# An antibody against the aromatic strands of an NfeD-like domain

How does an antibody hold a surface where large aromatic rings sit next to charged side chains? Rings favor being covered, whereas charges need water or a polar partner, and a binder has to accommodate both. That was the problem posed by our target, an NfeD-like C-terminal domain-containing protein from Cyanobacteriota.

Target sequence: MFIFQNPSDRRAIVEETIRPNHSGRVRFQGSWWFARCMADITIEPGEEVCVVGHQGITLLVEPSLVLTSGKN

Starting antibody Fv: VH: QVQLVQSGAEVKKPGSSVKVSCKASGYNFLYNLTHWVRQAPGQGLEWIGWILLLFDLTEYNEKFKGKATITADESTNTAYMELSSLRSEDTAVYYCARGEGTEYIDYWGQGTLVTVSS VL: DIQMTQSPSTLSASVGDRVTITCRSSQSLLNSYGNNYLEWYQQKPGKAPKLLIYKASTLQSGVPARFSGSGSGTEFTLTISSLQPDDFATYYCFQTESYPRTFGQGTKVEVK

This is the structural model for those sequences.
């Protein structure tokens, strides 16, 4: 059973780059955690991610979506 | 401030068991590993295992499976390690220690001496 | 299990000396992401260990700059650039690349 019921409890900030098929590192709930993203993207330090699961003690994260209404 | 305060020294007979406690304060116990490490007299350090309450996970050094049982109580922020079927070679100082999240150990308890003698 | 072997086992030194301690692992500690999962701890008699360095070369907050770590793969070095009285202690390397986590046997740095 996942414990991630409240969206604010899932927030993490990338501290070491998360590359495709590679773990990076995030600051989550005041501590350091290994994290990986299953999507084929790179997430840079300072970016906000959402914890969506885990594999052992490694967090699974996704980028926080930013919807823009801008032209182009 | 981060603290880990362990229960006091124990003197035990062979064949008995002991349960060492480790009370955590000053941090979120749920989100940080708690490790157990032992040091026999005049010897080096040995890693026993850890518990992570967030995911209800434990990991043990195979050498200590069947000897050590690591548990924790979130309501009291206390970790426990029980050693069963004690023998004289189990005589050691037992440390609990905090992982910085799931990474390096940055804070240690004061240690609990367990002495096993007939 | 990854065996960790430190050298020397005992080292006699004077205040002001440059001290070098080595740690060799039986398997690479370099993970697939380019990090070396090797830590250095200091322990004084009757006291719990204290973290000095993690990821082979990252100095823990509050640790004096005279401590440094280097190395990669299977060979690692802890260096104290100018030994101070507070540095007489036993030093342990610790690998966290694989289970079980394992310590080196320790290096005692004692007064000459």
């Amino acid at each position: 059973m996942f414990i991630f019921q409240n969206p604010s409890d899932r927030r993490a900030i990338v501290e070491e780059t998360i590359r495709p098929n590679h773990s990076g590192r995030v600051r989550f709930q005041g501590s350091w955690w290994f994290a990986r993203c299953m999507a084929d993207i790179t997430i840079e330090p300072g970016e906000e991610v959402c914890v969506v699961g885990h594999q052992g003690i490694t967090l699974l994260v996704e980028p926080s979506l930013v919807l823009t209404s801008g032209k182009n | 401030q981060v603290q880990l305060v362990q229960s006091g020294a124990e003197v035990k007979k062979p064949g008995s068991s002991v349960k060492v406690s480790c009370k955590a304060s000053g941090y979120n116990f749920l989100y940080n590993l708690t490790h157990w490490v032992r040091q026999a007299p005049g010897q080096g350090l040995e890693w026993i295992g850890w518990i992570l309450l967030l995911f209800d996970l434990t990991e043990y050094n195979e050498k200590f499976k069947g000897k050590a049982t690591i548990t924790a109580d979130e309501s009291t922020n206390t970790a426990y390690m029980e050693l069963s079927s004690l023998r004289s070679e189990d005589t050691a100082v037992y440390y609990c220690a905090r992982g910085e999240g799931t990474e390096y150990i940055d804070y240690w308890g004061q240690g609990t001496l367990v002495t096993v003698s007939s | 299990d990854i065996q960790m072997t430190q050298s020397p086992s005992t080292l006699s030194a004077s205040v002001g000396d440059r001290v070098t301690i080595t740690c060799r692992s039986s398997q690479s500690l370099l993970n697939s992401y380019g990090n070396n999962y090797l830590e250095w701890y200091q322990q004084k008699p009757g006291k719990a260990p204290k973290l000095l360095i993690y990821k082979a070369s990252t100095l823990q907050s509050g640790v004096p700059a005279r401590f440094s770590g280097s190395g990669s793969g299977t060979e690692f070095t802890l260096t104290i650039s100018s030994l101070q009285p507070d540095d007489f202690a036993t030093y342990y390397c610790f690998q966290t690349e694989s289970y079980p986590r394992t310590f080196g046997q320790g290096t005692k740095v004692e007064v000459k």

All structures and binding effects here were computed, and none has been checked by experiment. H: and L: mark the antibody's heavy and light chains, each numbered sequentially, and residues without a prefix belong to the target. Each candidate was built on the baseline, the best design up to that point, and compared with it.

## CDR-H1, CDR-L1 and CDR-H2

We began with H:Y31F in CDR-H1, where the tyrosine lay against F28, Q29 and W33. The modelled interaction was essentially unchanged, so the baseline stayed. Phenylalanine kept those neighbors and also reached F4, suggesting that the ring could do the work without its hydroxyl in this setting.

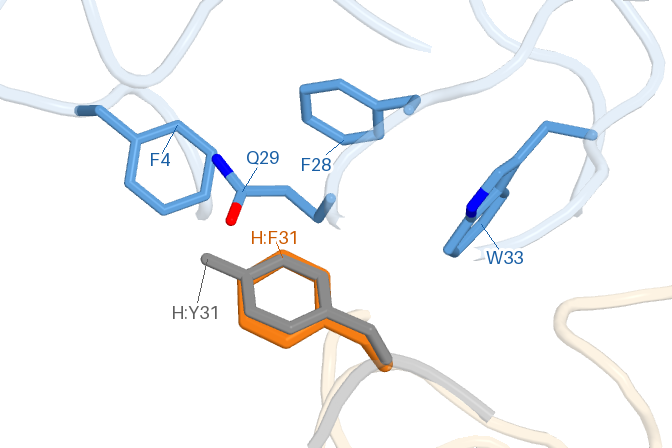
H:Y31F beside F4, F28, Q29 and W33, with the old side chain gray, the new one orange and target residues blue. Dashes in these pictures mark polar contacts in a single prediction; only those that persist from model to model count as bonds in the text.

L:S32G removed a CDR-L1 side chain that only grazed target H22. This made no real difference to the modelled interaction and was not kept. Glycine had no lasting target contact, and a hydrogen bond from H:Y104 to W32 disappeared, apparently at little cost.

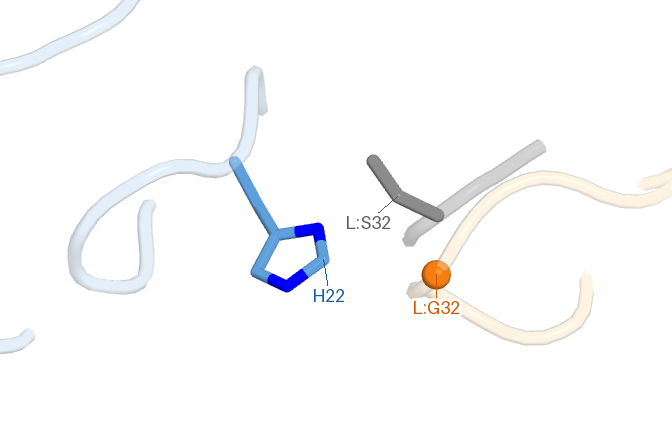
L:S32G near target H22, with the old binder overlaid on the new pose.

In CDR-H2, H:F55N replaced a ring resting on W33 and on target H54 and L59. The modelled interaction became far weaker. The candidate could not be placed reliably, so its contacts were unknown, but a small polar amide was probably a poor cover for this largely hydrophobic patch.

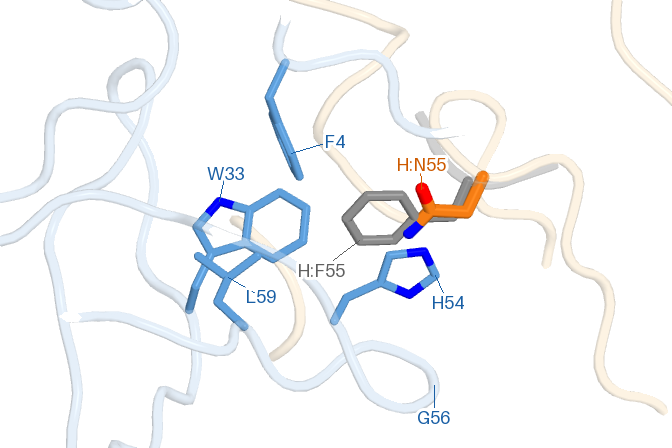
H:F55N overlaid on the earlier pose, with target F4, W33, H54, G56 and L59.

## Around W32 and W33

The next candidate was H:E100Y+L:Y37N. The CDR-H3 glutamate had formed a salt bridge with R27 and touched S31 and W32, while the light-chain tyrosine had leaned on F34. Together the edits strengthened the modelled interaction, and this became the baseline. H:Y100 hydrogen-bonded to R27 and still lay against S31 and W32. L:N37 made no consistent contact, and the H:Y104 hydrogen bond to W32 was lost. A ring with a polar tip plausibly suited a tryptophan beside an arginine, although this pair could not assign the credit.

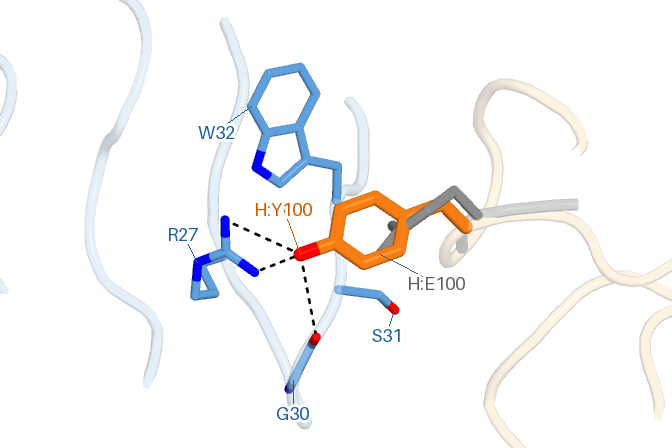
H:E100Y with R27, G30, S31 and W32.

H:Y31F+H:L52R changed the tyrosine, which now touched F4, F28, Q29 and W33, along with a CDR-H2 leucine that covered W33 and I57. The result was a far weaker modelled interaction, and the pair was dropped. No dependable pose emerged. A charge pushed between hydrophobic residues made arginine the likelier culprit, but it was never tried alone.

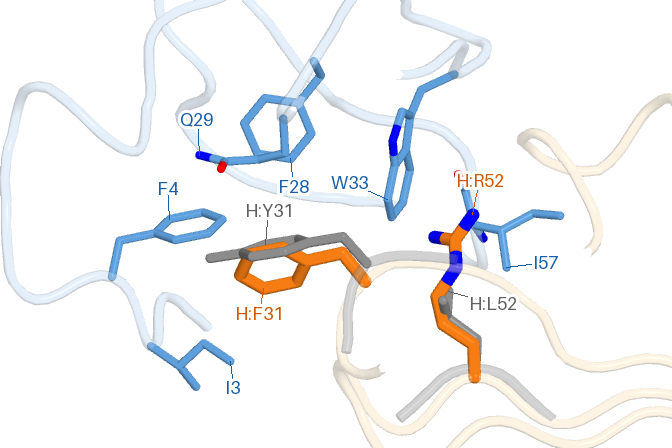
H:Y31F+H:L52R overlaid on the earlier pose, with I3, F4, F28, Q29, W33 and I57.

H:Y31Q+H:Y100W replaced two tyrosines, one in the pocket around F28 and W33, the other bonded to R27 and touching S31 and W32. Here the modelled interaction weakened sharply, and the pose was uncertain. Glutamine gave up a ring, while tryptophan added bulk and lacked the hydroxyl; either change could have been responsible.

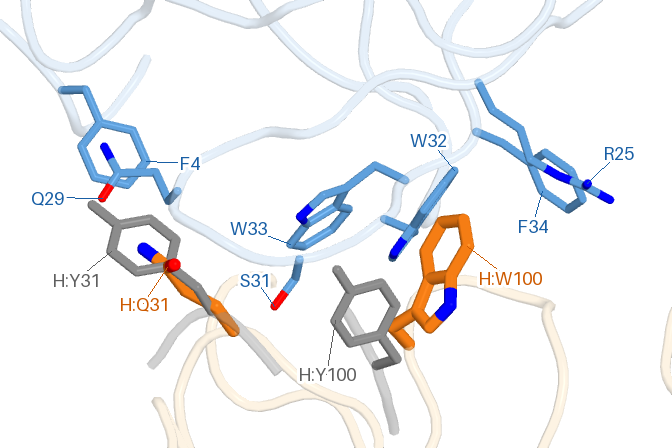
H:Y31Q+H:Y100W with F4, R25, Q29, S31, W32, W33 and F34.

H:Y31H+H:T102V altered that same CDR-H1 tyrosine and a CDR-H3 threonine, which touched W33 and I57 and made a backbone-to-backbone hydrogen bond with W32. The modelled interaction was weaker, again without a trustworthy pose. Valine could in principle keep a backbone bond, but losing the threonine hydroxyl might have disturbed the loop, or histidine might have filled the pocket less well.

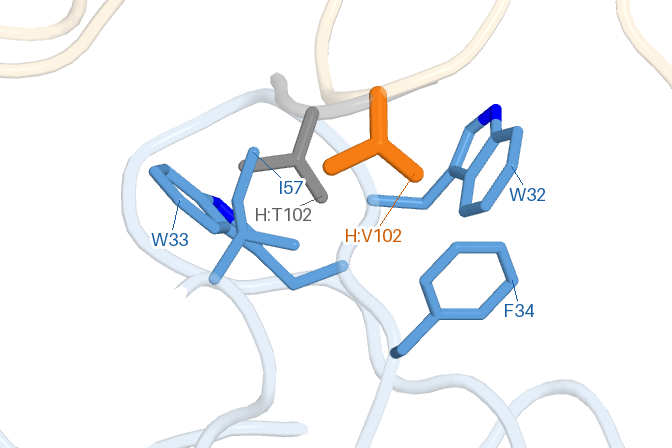
H:T102V with W32, W33, F34 and I57.

L:Y54D exchanged a framework tyrosine that lay against W32. The modelled interaction held level, and the baseline stood. Aspartate did not engage the target steadily, so this ring seemed dispensable, perhaps because CDR-H3 also covered W32.

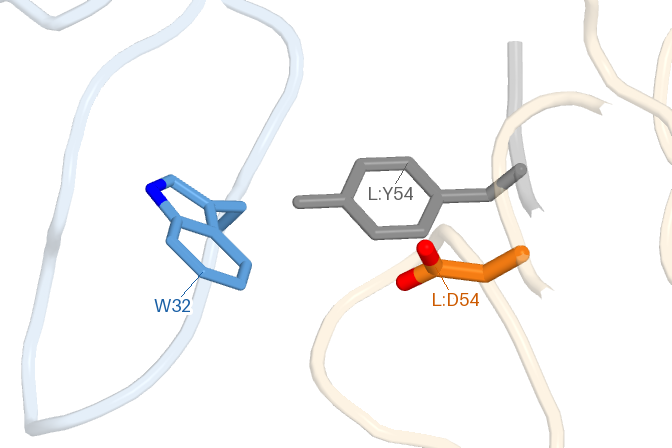
L:Y54D beside W32.

Then H:Y31F was tried alone on the current baseline, where the tyrosine touched F4, F28, Q29 and W33. This time the modelled interaction grew weaker, and tyrosine stayed. Phenylalanine touched the same residues, so the contacts offered no explanation. An edit that was neutral in one design had not remained neutral in another.

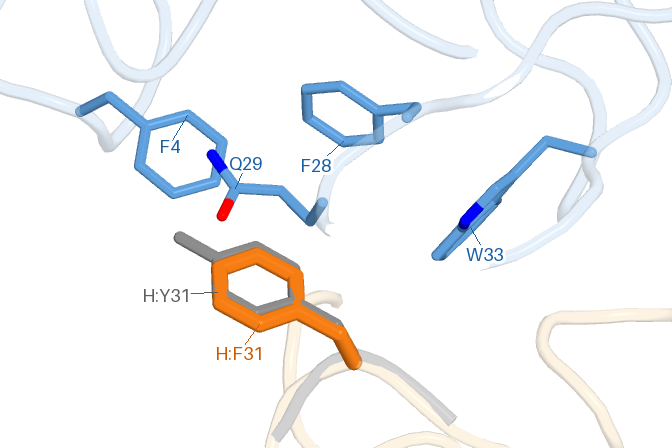
H:Y31F with F4, F28, Q29 and W33.

## CDR-H3 and the neighboring loops

H:E103M replaced a glutamate that formed a salt bridge with R25 and touched W32 and F34. The modelled interaction got stronger, giving a new baseline. Methionine lay along R25, W32 and F34 and reached W33 as well. A flexible nonpolar chain probably suited these rings better than a carboxylate, which must shed water to sit among them.

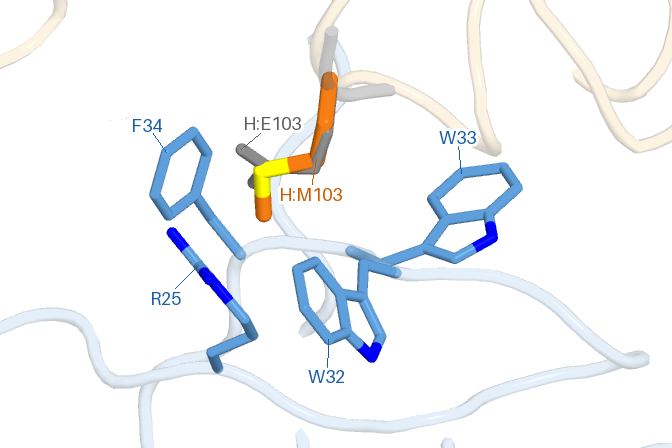
H:E103M with R25, W32, W33 and F34.

H:N32H+H:M103E changed a CDR-H1 asparagine that hydrogen-bonded to S31, together with the methionine lying across R25 and the aromatic rings. The modelled interaction came out about the same, and neither edit was adopted. Histidine only brushed S31, while glutamate regained the R25 salt bridge and lost W33. Since methionine had been preferred on its own, histidine might have offset a loss.

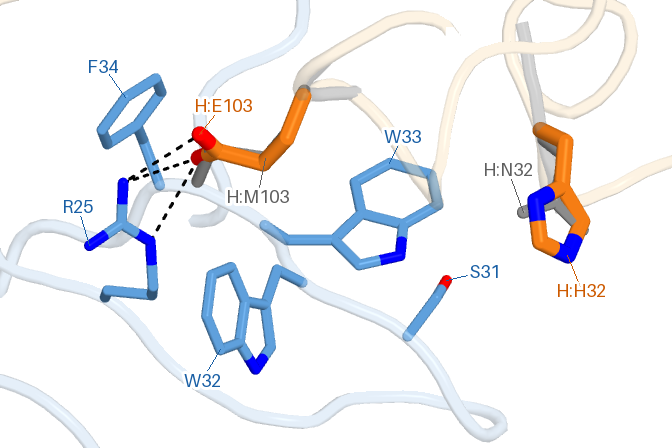
H:N32H+H:M103E with R25, S31, W32, W33 and F34.

H:Y100E removed a tyrosine that now hydrogen-bonded to both R27 and the G30 backbone while touching S31 and W32. A weaker modelled interaction followed. Glutamate restored the R27 salt bridge, stayed against S31 and W32, and bonded to the W32 backbone. However, the G30 bond went, as did the H:G101 backbone bond to S31 and the L:Y54 contact with W32. This single edit showed a preference for tyrosine, possibly because it also held neighboring residues in place.

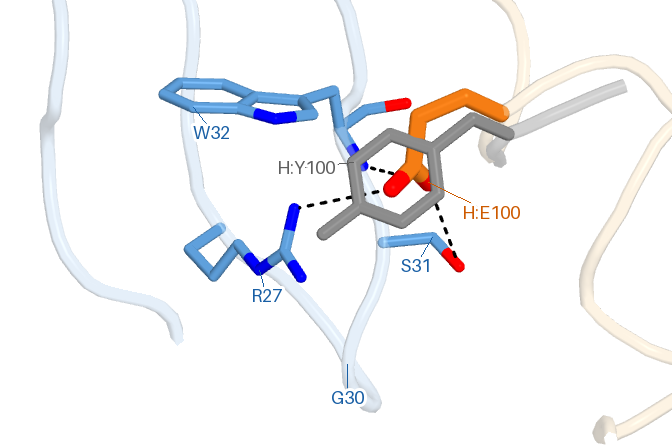
H:Y100E with R27, G30, S31 and W32.

H:Y100L put leucine in place of the same tyrosine, with its bonds to R27 and G30. The modelled interaction became much weaker, and tyrosine again stayed. Leucine touched only W32, and both H:Y104 and L:Y54 lost contact with that ring. Leucine had lost more ground than glutamate, suggesting that this position needed a polar partner for R27 and could not rely on hydrophobic bulk.

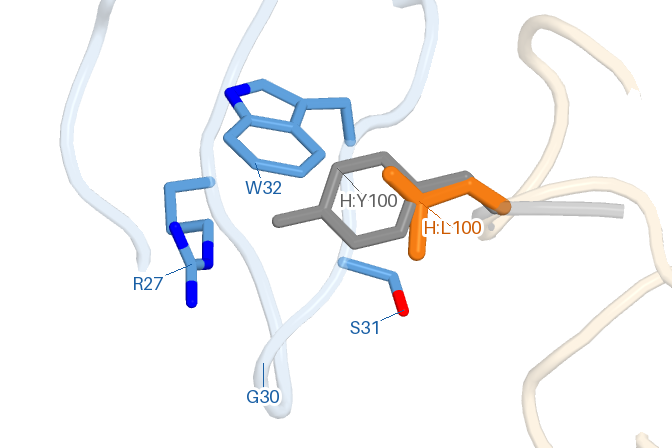
H:Y100L with R27, G30, S31 and W32.

Next came H:N32H alone, replacing the asparagine bonded to S31. It made the modelled interaction stronger and joined the baseline. Histidine made only glancing contact with S31, so the contacts did not account for the gain. The result did fit the idea that this edit and H:M103E had earlier cancelled out.

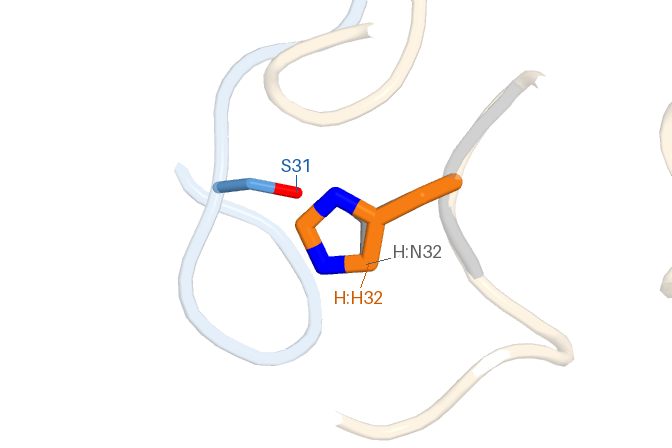
H:N32H beside S31.

H:L57E+H:Y100E changed a CDR-H2 leucine resting on G56 and the tyrosine bonded to R27 and G30. The modelled interaction weakened, leaving the baseline in place. H:E57 touched G56 and I57, H:E100 paired with R27, and H:Y31 gained a backbone bond to S31. As before, the G30 bond, the H:G101 bond and the L:Y54 contact vanished. H:Y100E might have explained the whole loss, so the effect of H:L57E stayed unresolved.

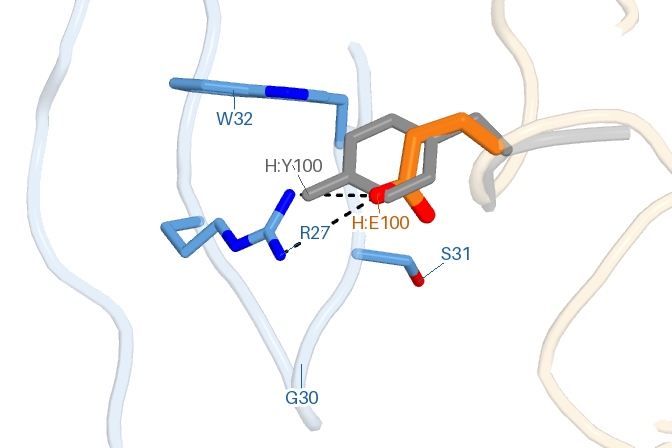
H:Y100E with R27, G30, S31 and W32.

## CDR-L1 and the flank of W32

L:Y33N+L:N37Y replaced a tyrosine lying on target H22, S23 and G24, and an asparagine with no persistent contact. With this pair the modelled interaction became stronger, and both edits were carried forward. L:N33 hydrogen-bonded to the S23 backbone, while the restored L:Y37 met F34 again. An amide by a polar loop and a ring by a ring both made chemical sense, but their contributions were not separated.

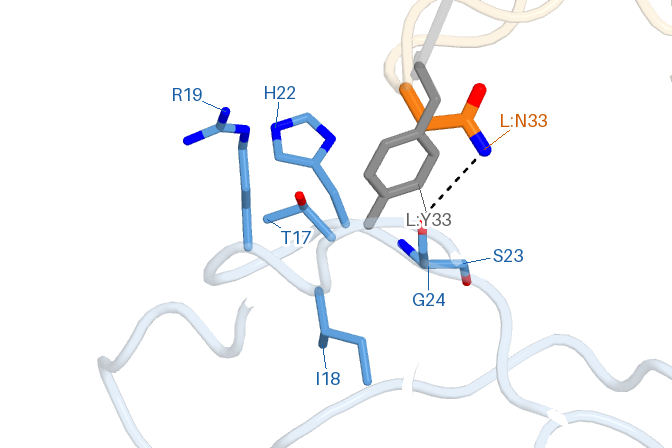
L:Y33N with T17, I18, R19, target H22, S23 and G24.

H:Y104W enlarged a CDR-H3 ring that sat against W32. The modelled interaction got weaker, and the edit was discarded. Tryptophan still touched W32 but found no new partner, and L:N33 lost its bond to S23. The extra bulk may have shifted the fit of the light chain.

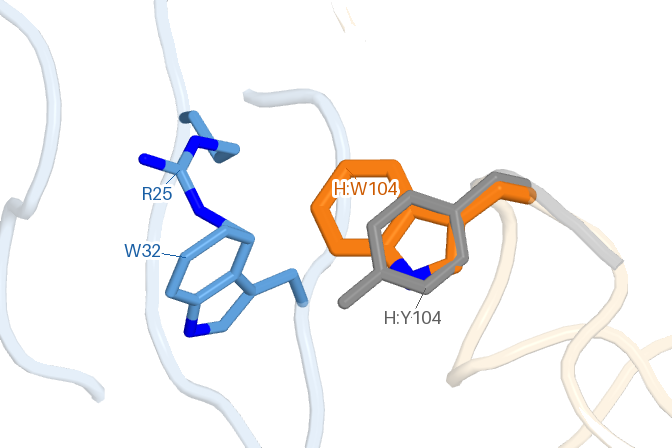
H:Y104W with R25 and W32.

## The whole interface

The best design carried H:N32H+H:E100Y+H:E103M+L:Y33N, with L:Y37 back as it began. Its modelled interaction was far stronger than the starting antibody's, and its interface was predicted with confidence.

Final sequence: VH: QVQLVQSGAEVKKPGSSVKVSCKASGYNFLYHLTHWVRQAPGQGLEWIGWILLLFDLTEYNEKFKGKATITADESTNTAYMELSSLRSEDTAVYYCARGYGTMYIDYWGQGTLVTVSS VL: DIQMTQSPSTLSASVGDRVTITCRSSQSLLNSNGNNYLEWYQQKPGKAPKLLIYKASTLQSGVPARFSGSGSGTEFTLTISSLQPDDFATYYCFQTESYPRTFGQGTKVEVK

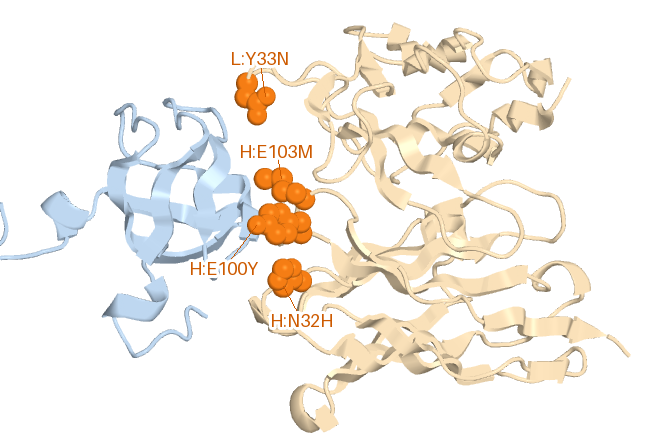
The final complex, with the target pale blue, the binder pale orange and side chains that differ from the start as orange spheres.

The predictions favored nonpolar cover over W33 and I57, supplied in CDR-H2 by H:W50, H:L52, H:L54 and H:F55, with tyrosine at H:31 beside F28. Along the strand from S31 to F34, they favored a CDR-H3 with backbone bonds from H:G101 and H:T102, methionine at H:103, and tyrosine at H:100 to cover W32 while bonding to R27 and G30. Histidine was preferred at H:32, for unclear reasons. The light chain did best with an amide at L:33 paired with a ring at L:37, while L:K55 retained its salt bridge to E16.

The predictions argued against a small polar residue at H:55, leucine at H:100, tryptophan at H:104 and, less certainly, arginine at H:52. They also disfavored glutamates aimed at R25 and R27: beside these rings, uncharged side chains that met both the arginine and its aromatic neighbors were expected to bind better.